# Fitting a nanobody to a DUF433 protein surface

A surface that mixes greasy and charged groups poses a chemical problem: a binder must cover the nonpolar patches without stripping water from a charge and leaving it unpaired. The target here, a bacterial DUF433 domain-containing protein, offered such a surface, with aromatic rings, aliphatic side chains, arginines and aspartates spread over helices and loops. The binder was a 126-residue nanobody (VHH). All structures and binding effects described here were predicted by computation, not measured.

Target sequence: MTSIVRIVHSDPDILGGTPVFVGTRVPIRTLLDYLETGDSLNVFLEHFPSVSREQAIAVTVISL

Starting nanobody: QVQLQESGGGLVQAGGSLRLSCAASERISSALAMGWFRQGPGKEREFAAAINSFDGSTYYADSVKGRFTISRDNDKNTVYLQMNSLKPDDTAVYYCAAGPLIDDDSGLEESLVIYWGQGTQVTVSS

The two are predicted to dock like this:
């Protein structure tokens, strides 16, 4: 099981410390917002190609 | 895919008003906000205003608060920027943009914008 520390990163120099997918500037909250408003994981990944499918799935598993 | 089309730019005298429109060619995800950036002569592009697609919350840069008002027509996938009390420093190319909001107190983040318009020139003469 992938730990949260290897999926999510917080750095004051990245969007004021907003939690992002490791290696990206994409907030993990943005994925959750897509899913909560009824957009698919595939649509999210198309919009934010710096995030891998594996990272997105891992966040959903850990957050749920 | 989604295209943003700005309109309403032009020449206006200081103290005047102008209304910008931005129409999206199709519905934009409710997880995103729509808004405006602007780039003045010799300046970096900066955030001006945004409106949350889900709850209609509005966000403004300090330089435009109280003078600019953003609004949205959900039926037409269109946002508007009402610009009042215009100053020469408001002279810029105004770009419509769509992307995520970072938090409740922030506007759009330029590096996360998914859709950009082509820009419309606003010139405020003395």
């Amino acid at each position: 099981m992938t730990s949260i520390v290897r999926i999510v990163h917080s750095d004051p120099d990245i969007l004021g410390g907003t939690p992002v997918f490791v290696g990206t500037r994409v907030p993990i909250r943005t994925l959750l917002d897509y899913l909560e408003t009824g957009d698919s994981l595939n649509v999210f990944l198309e919009h934010f190609p710096s995030v891998s499918r594996e990272q997105a799935i891992a966040v959903t598993v850990i957050s749920l | 895919q989604v295209q943003l089309q700005e309109s309403g730019g032009g020449l206006v005298q200081a103290g005047g008003s102008l209304r910008l429109s931005c129409a999206a060619s199709e519905r934009i995800s409710s997880a995103l906000a729509m808004g405006w950036f602007r780039q003045g002569p010799g300046k970096e592009r900066e955030f001006a205003a945004a409106i949350n697609s889900f709850d209609g919350s509005t966000y403004y840069a300090d330089s435009v608060k109280g003078r600019f008002t953003i609004s949205r027509d959900n039926d037409k996938n269109t946002v508007y920027l009402q610009m009042n009390s215009l100053k020469p420093d408001d002279t810029a190319v105004y770009y419509c943009a769509a992307g995520p909001l970072i938090d409740d107190d922030s506007g759009l983040e330029e590096s996360l914008v998914i859709y950009w318009g082509q820009g419309t020139q606003v010139t405020v003469s003395s």

Residues are numbered sequentially along each chain, not by an antibody scheme. Every substitution was in the nanobody, and each variant was built on and compared with the best design so far, called the current lead.

## CDR1 and the helix around target Tyr34

The first variant carried p.Leu32Tyr, at a CDR1 leucine that rested against target Tyr34. It underperformed the starting design in silico by a wide margin. No reliable binding pose emerged, so its contacts could not be read. The longer, rigid phenol may not have fitted the space that leucine occupied beside the target's ring.

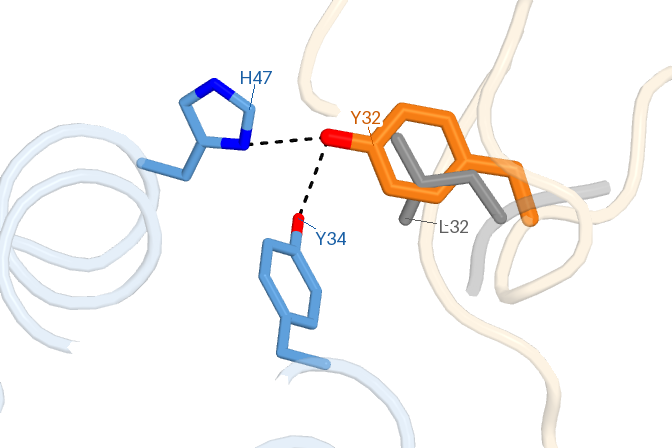
Close-up of p.Leu32Tyr with target Tyr34 and His47, showing the old side chain in gray, the new one in orange and target residues in blue. Each close-up shows one of several predicted models, with close polar atoms joined by dashes; only those that persist from model to model count as bonds in the text.

Next door, p.Ala31Ser added a hydroxyl to an alanine that lay against target Asp33 and Tyr34. This was predicted to impair binding. The serine still touched Tyr34 and hydrogen-bonded to the Asp33 backbone and to target Thr37, but binder Ser30 lost its own contact with Thr37. The new bonds perhaps failed to repay the cost of dehydrating the hydroxyl and disturbing a neighbour.

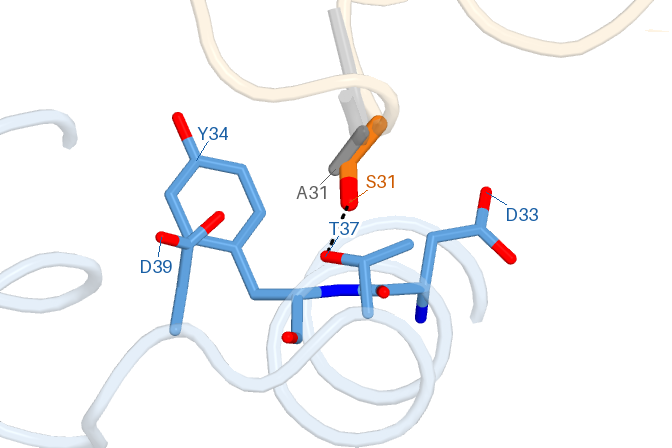
Close-up of p.Ala31Ser with target Asp33, Tyr34, Thr37 and Asp39.

## CDR3 and the nonpolar surface around target Phe48

In CDR3, p.Pro100Gly removed a ring that sat against target Thr30 and Phe48. The substitution was expected to hurt, and the complex could not be modelled with confidence. Proline supplies nonpolar surface and restrains the backbone, whereas glycine does neither, so either loss could have been responsible.

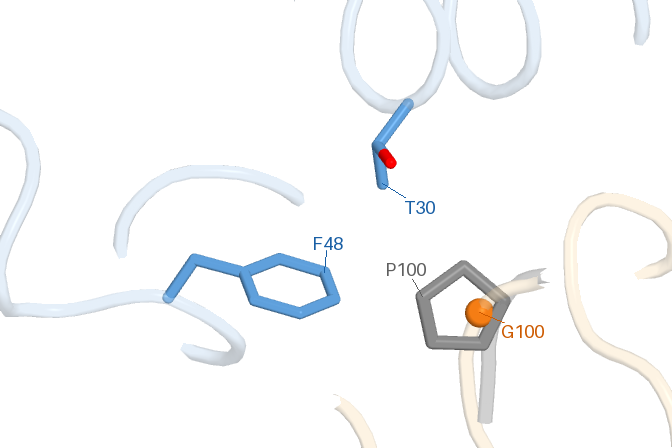
Close-up of p.Pro100Gly with target Thr30 and Phe48.

The substitution p.Leu112Met altered a side chain nestled against the target's loop residues Val26 and Pro27. It was predicted to diminish binding sharply, leaving no dependable pose. Methionine is also hydrophobic, but it is longer, unbranched and more flexible, which suggested that this spot depended on leucine's shape.

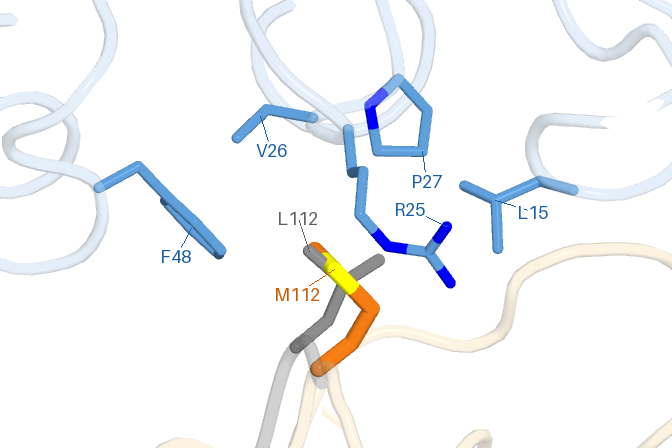
Close-up of p.Leu112Met with target Leu15, Arg25, Val26, Pro27 and Phe48.

With p.Ile114Leu, a residue touching target His47 and Phe48 was exchanged for its isomer. This variant outperformed the starting design in silico and became the current lead. Leucine kept the same partners, while elsewhere binder Ile102 reached target Pro27 and binder Asp104 formed a salt bridge with target Arg29. Moving the branch one carbon away from the backbone may have let CDR3 settle more comfortably.

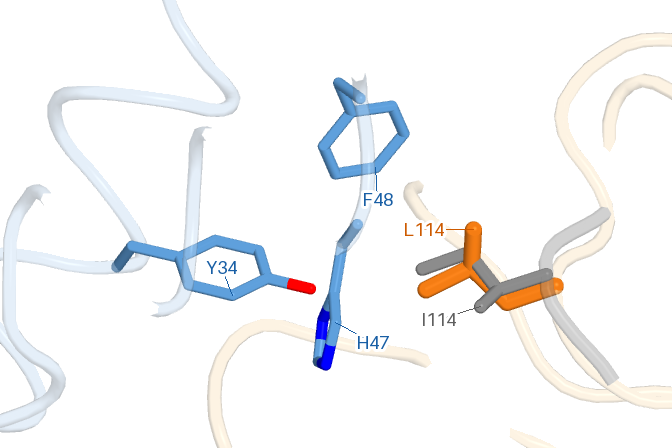
Close-up of p.Ile114Leu with target Tyr34, His47 and Phe48.

## The flanks of the contact surface

One variant combined p.Ala33Ser in CDR1 with p.Leu108Tyr in CDR3, where neither original residue had a consistent target contact. The pair was predicted to be very harmful. The new side chains also stayed off the target, yet the Asp104 salt bridge to target Arg29 and the hydrogen bond from binder Ser111 to target Arg25 both disappeared. An indirect change in loop shape was plausible, but the blame could not be assigned to either substitution.

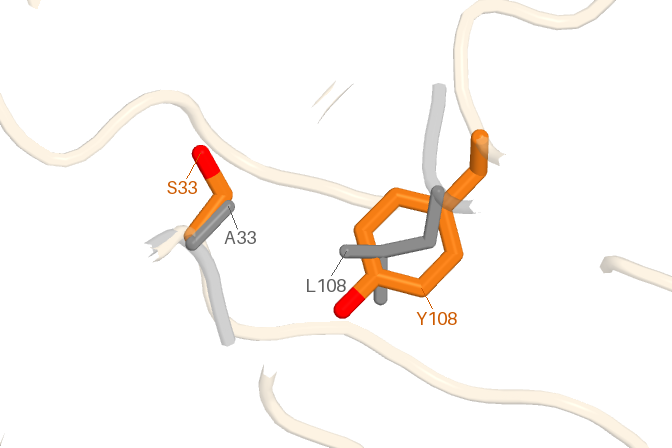
Close-up of p.Ala33Ser and p.Leu108Tyr, with no target residue near enough to be drawn.

## The end of CDR3 beside target His47

Position 114 changed again in p.Leu114Pro, which replaced the leucine lying against target His47 and Phe48. Binding was predicted to be severely impaired, and no convincing pose was found. Proline probably lacked the reach of leucine or isoleucine, and its ring may have forced an unsuitable backbone conformation.

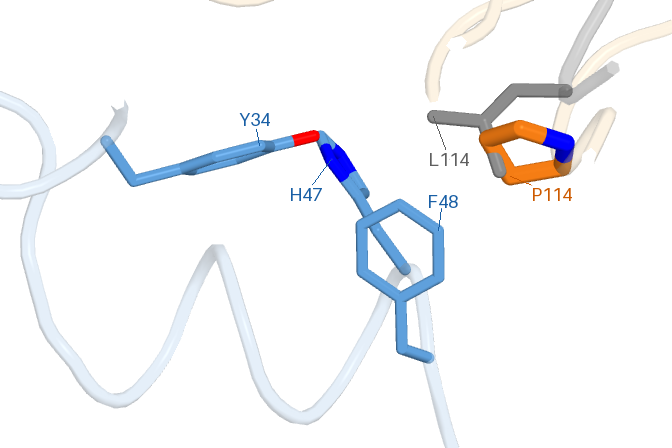
Close-up of p.Leu114Pro with target Tyr34, His47 and Phe48.

The adjacent p.Tyr115Ala removed a tyrosine that hydrogen-bonded to target His47. It strongly underperformed the current lead in silico. Alanine made no lasting contact with the target, and binder Ile102 traded target Pro27 for Thr18. Beyond the hydrogen bond, the aromatic ring may have helped to support the base of CDR3.

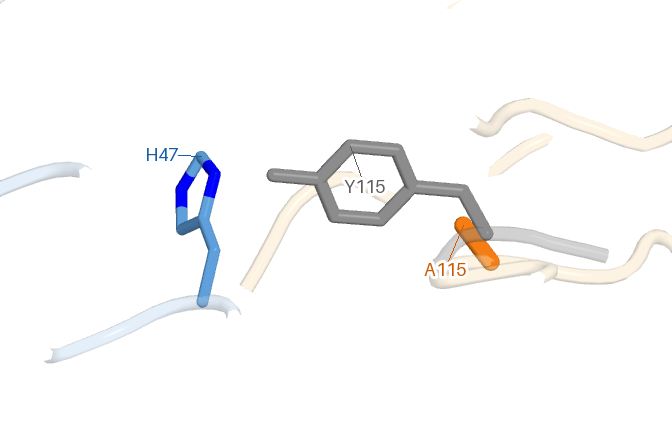
Close-up of p.Tyr115Ala with target His47.

## CDR1 beside target Thr37

Back in CDR1, p.Ser30Gly deleted a small side chain that leaned on target Thr37. The change was predicted to be harmless but brought no clear gain, so it was not kept. Glycine only grazed Thr37, which implied that the serine's contact contributed little.

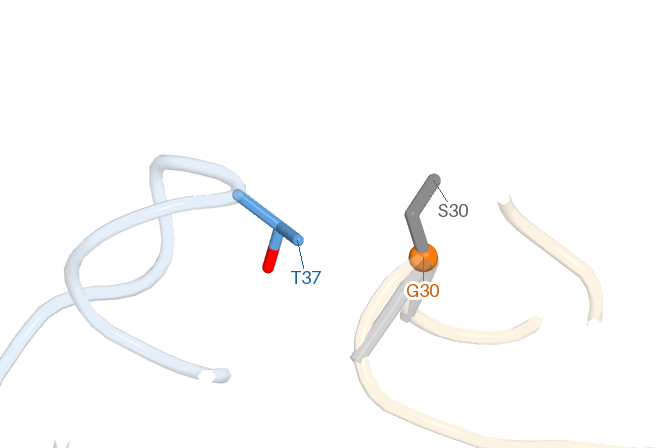
Close-up of p.Ser30Gly with target Thr37.

## CDR3 and the target's arginines

Two side chains were each shortened by a carbon in the variant carrying p.Ile102Val and p.Glu109Asp. In the current lead, Ile102 touched target Leu15 and Pro27, while Glu109 touched Leu15 and formed a salt bridge with target Arg25. Together the substitutions were predicted to boost binding, and both were carried forward.

Val102 lay against Leu15 and Thr18, and Asp109 preserved the glutamate's interactions. Binder Asp103 gained a backbone hydrogen bond with target Arg29, and binder Leu112 reached Leu15. Shorter side chains of the same chemistry may have allowed a closer approach, although neither was tested alone.

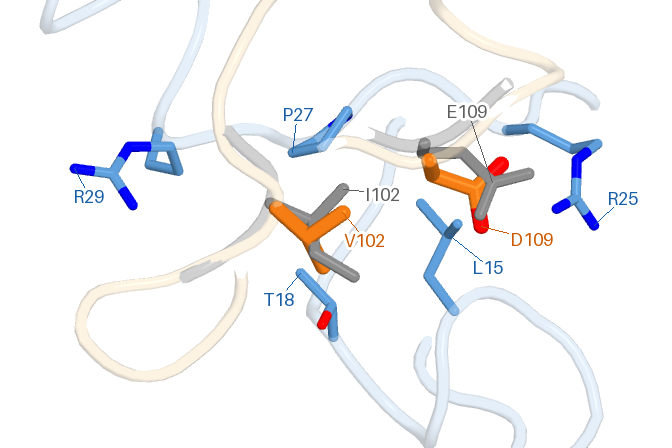
Close-up of p.Ile102Val and p.Glu109Asp with target Leu15, Thr18, Arg25, Pro27 and Arg29.

The substitution p.Leu101Glu placed a charge where leucine had only brushed target Arg29 and Thr30. It was predicted to diminish binding. Glutamate did form a salt bridge with Arg29, but the backbone hydrogen bond of binder Asp103 moved from Arg29 to target Thr18, and binder Val102 lost Thr18. In CDR1, Ser29 gained target Tyr34 while Ser30 lost Thr37. Because binder Asp103 and Asp104 already engaged Arg29, another acid may have competed with them and crowded the area with negative charge.

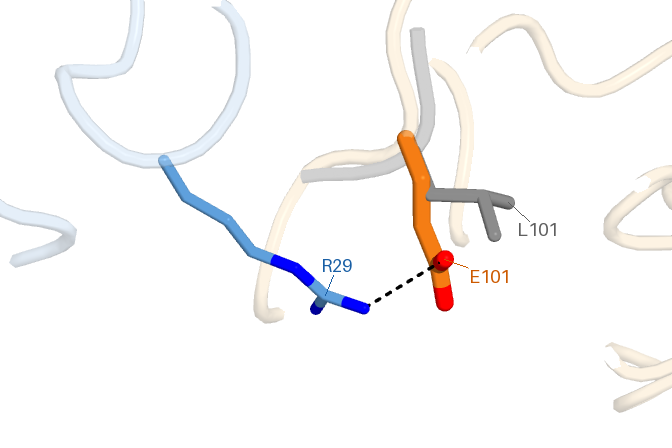
Close-up of p.Leu101Glu with target Arg29.

## CDR1 near target Asp39

In p.Ser29Leu, a nonpolar side chain replaced a serine that hydrogen-bonded to target Asp39. This was expected to help, and the variant became the current lead. Leucine gave up the hydrogen bond and instead lay against both Asp39 and target Tyr34, while in CDR3 Leu112 regained target Val26 and let go of Leu15. Covering more of the aromatic ring was probably worth more than a hydrogen bond that water could also supply.

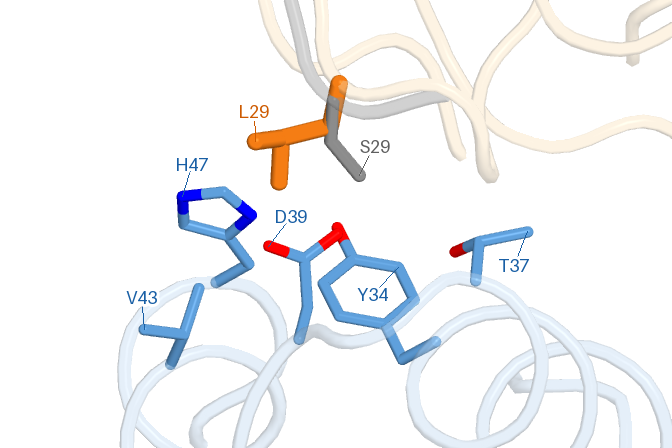
Close-up of p.Ser29Leu with target Tyr34, Thr37, Asp39, Val43 and His47.

## CDR3 along the target loop from Arg25 to Pro27

The leucine against target Val26 and Pro27 was replaced by a large aromatic residue in p.Leu112Trp. A steep loss of binding was predicted, with no trustworthy pose. The indole was probably too bulky. Taken with the methionine result, this indicated that hydrophobicity alone was insufficient and that leucine's compact, branched shape mattered.

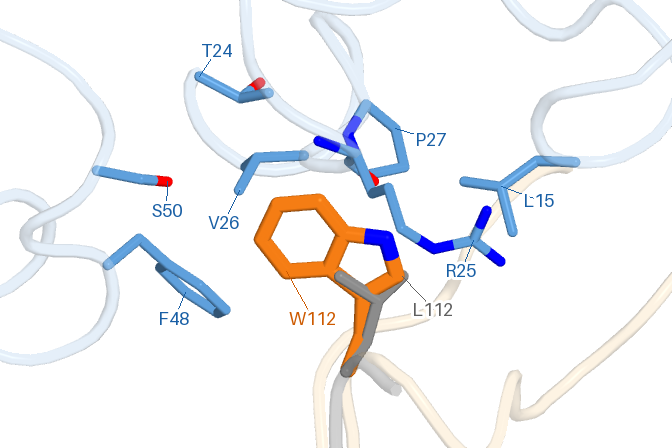
Close-up of p.Leu112Trp laid onto the earlier design's pose, with target Leu15, Thr24, Arg25, Val26, Pro27, Phe48 and Ser50.

Beside it, p.Ser111Asn changed a serine that both hydrogen-bonded to and rested against target Arg25. The variant underperformed badly in silico and could not be placed on the target with any certainty. Asparagine can also form hydrogen bonds, but its larger amide may have been unable to do so at such close quarters.

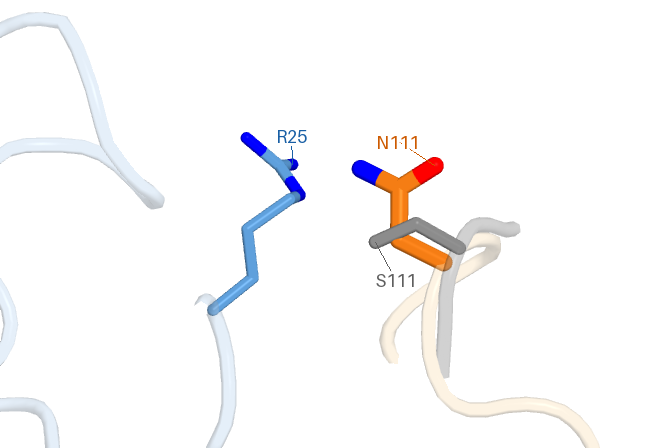
Close-up of p.Ser111Asn laid onto the earlier design's pose, with target Arg25.

## Positions facing the target helix from Arg29 to Thr37

The same exchange was made in CDR1 with p.Ser30Asn, at the serine touching target Thr37. Predicted binding was essentially unchanged, and the current lead stayed in place. Asparagine maintained the Thr37 contact. Since glycine had also been tolerated, this position seemed to have room to spare and little influence.

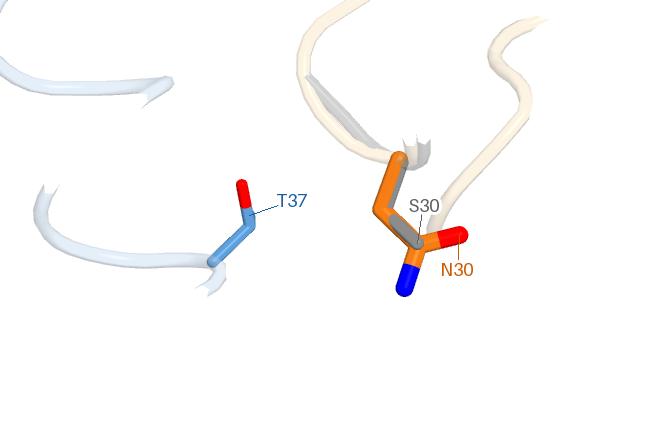
Close-up of p.Ser30Asn with target Thr37.

With p.Leu101Asp, a short acid replaced the leucine that skimmed target Arg29 and Thr30. It was predicted to be highly harmful, and no credible pose remained. As with glutamate, extra negative charge in an already acidic loop was a likely cause. Aspartate's shorter reach may also have made Arg29 harder to pair with while leaving the charge near target Asp33.

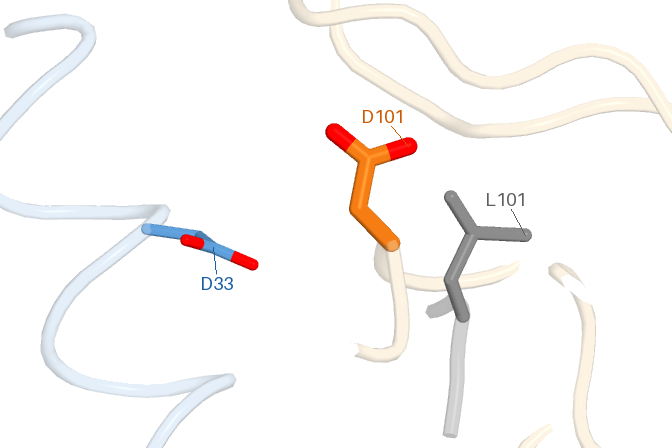
Close-up of p.Leu101Asp laid onto the earlier design's pose, with target Asp33.

## What this target wants from a binder

The best design overall carried p.Ser29Leu, p.Ile102Val, p.Glu109Asp and p.Ile114Leu. It far outperformed the starting nanobody in silico, and its interface was predicted with confidence.

Final nanobody: QVQLQESGGGLVQAGGSLRLSCAASERILSALAMGWFRQGPGKEREFAAAINSFDGSTYYADSVKGRFTISRDNDKNTVYLQMNSLKPDDTAVYYCAAGPLVDDDSGLDESLVLYWGQGTQVTVSS

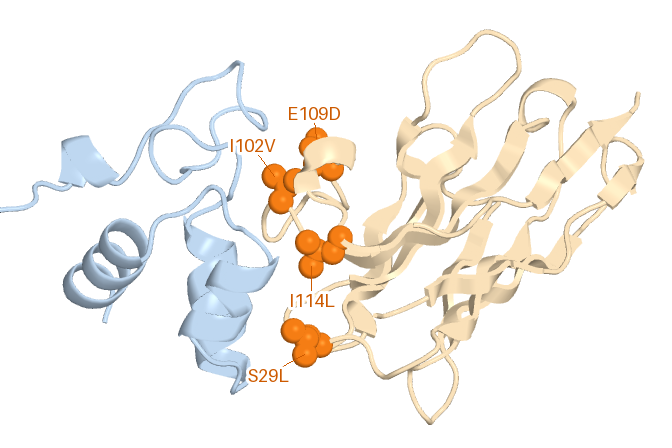
The whole final complex, with the target in pale blue, the binder in pale orange and the side chains that differ from the start as orange spheres.

The predictions favored closely fitted nonpolar side chains at the heart of the interface. In CDR1, these were Leu29, Ala31 and Leu32 around target Tyr34. In CDR3, they were Pro100 against target Thr30 and Phe48, Leu112 against Val26 and Pro27, and Leu114 against His47 and Phe48. Binder Val102, favored jointly with Asp109, covered target Leu15 and Thr18.

The favored polar contacts centered on the target's arginines: Asp109 and a small Ser111 for Arg25, and Asp104 with a backbone hydrogen bond from Asp103 for Arg29. The predictions also supported keeping binder Tyr115, although its bond to His47 was not evident in the final model. Position 30 accepted serine, glycine or asparagine about equally.

The predictions argued against larger or longer side chains at binder positions 32, 111 and 112, a hydroxyl at 31, an acid at 101, glycine at 100, proline at 114, and the combination of Ser33 with Tyr108. Overall, they favored modest adjustments of shape and added nonpolar cover near target Tyr34 over new hydrogen bonds or salt bridges that displaced existing contacts.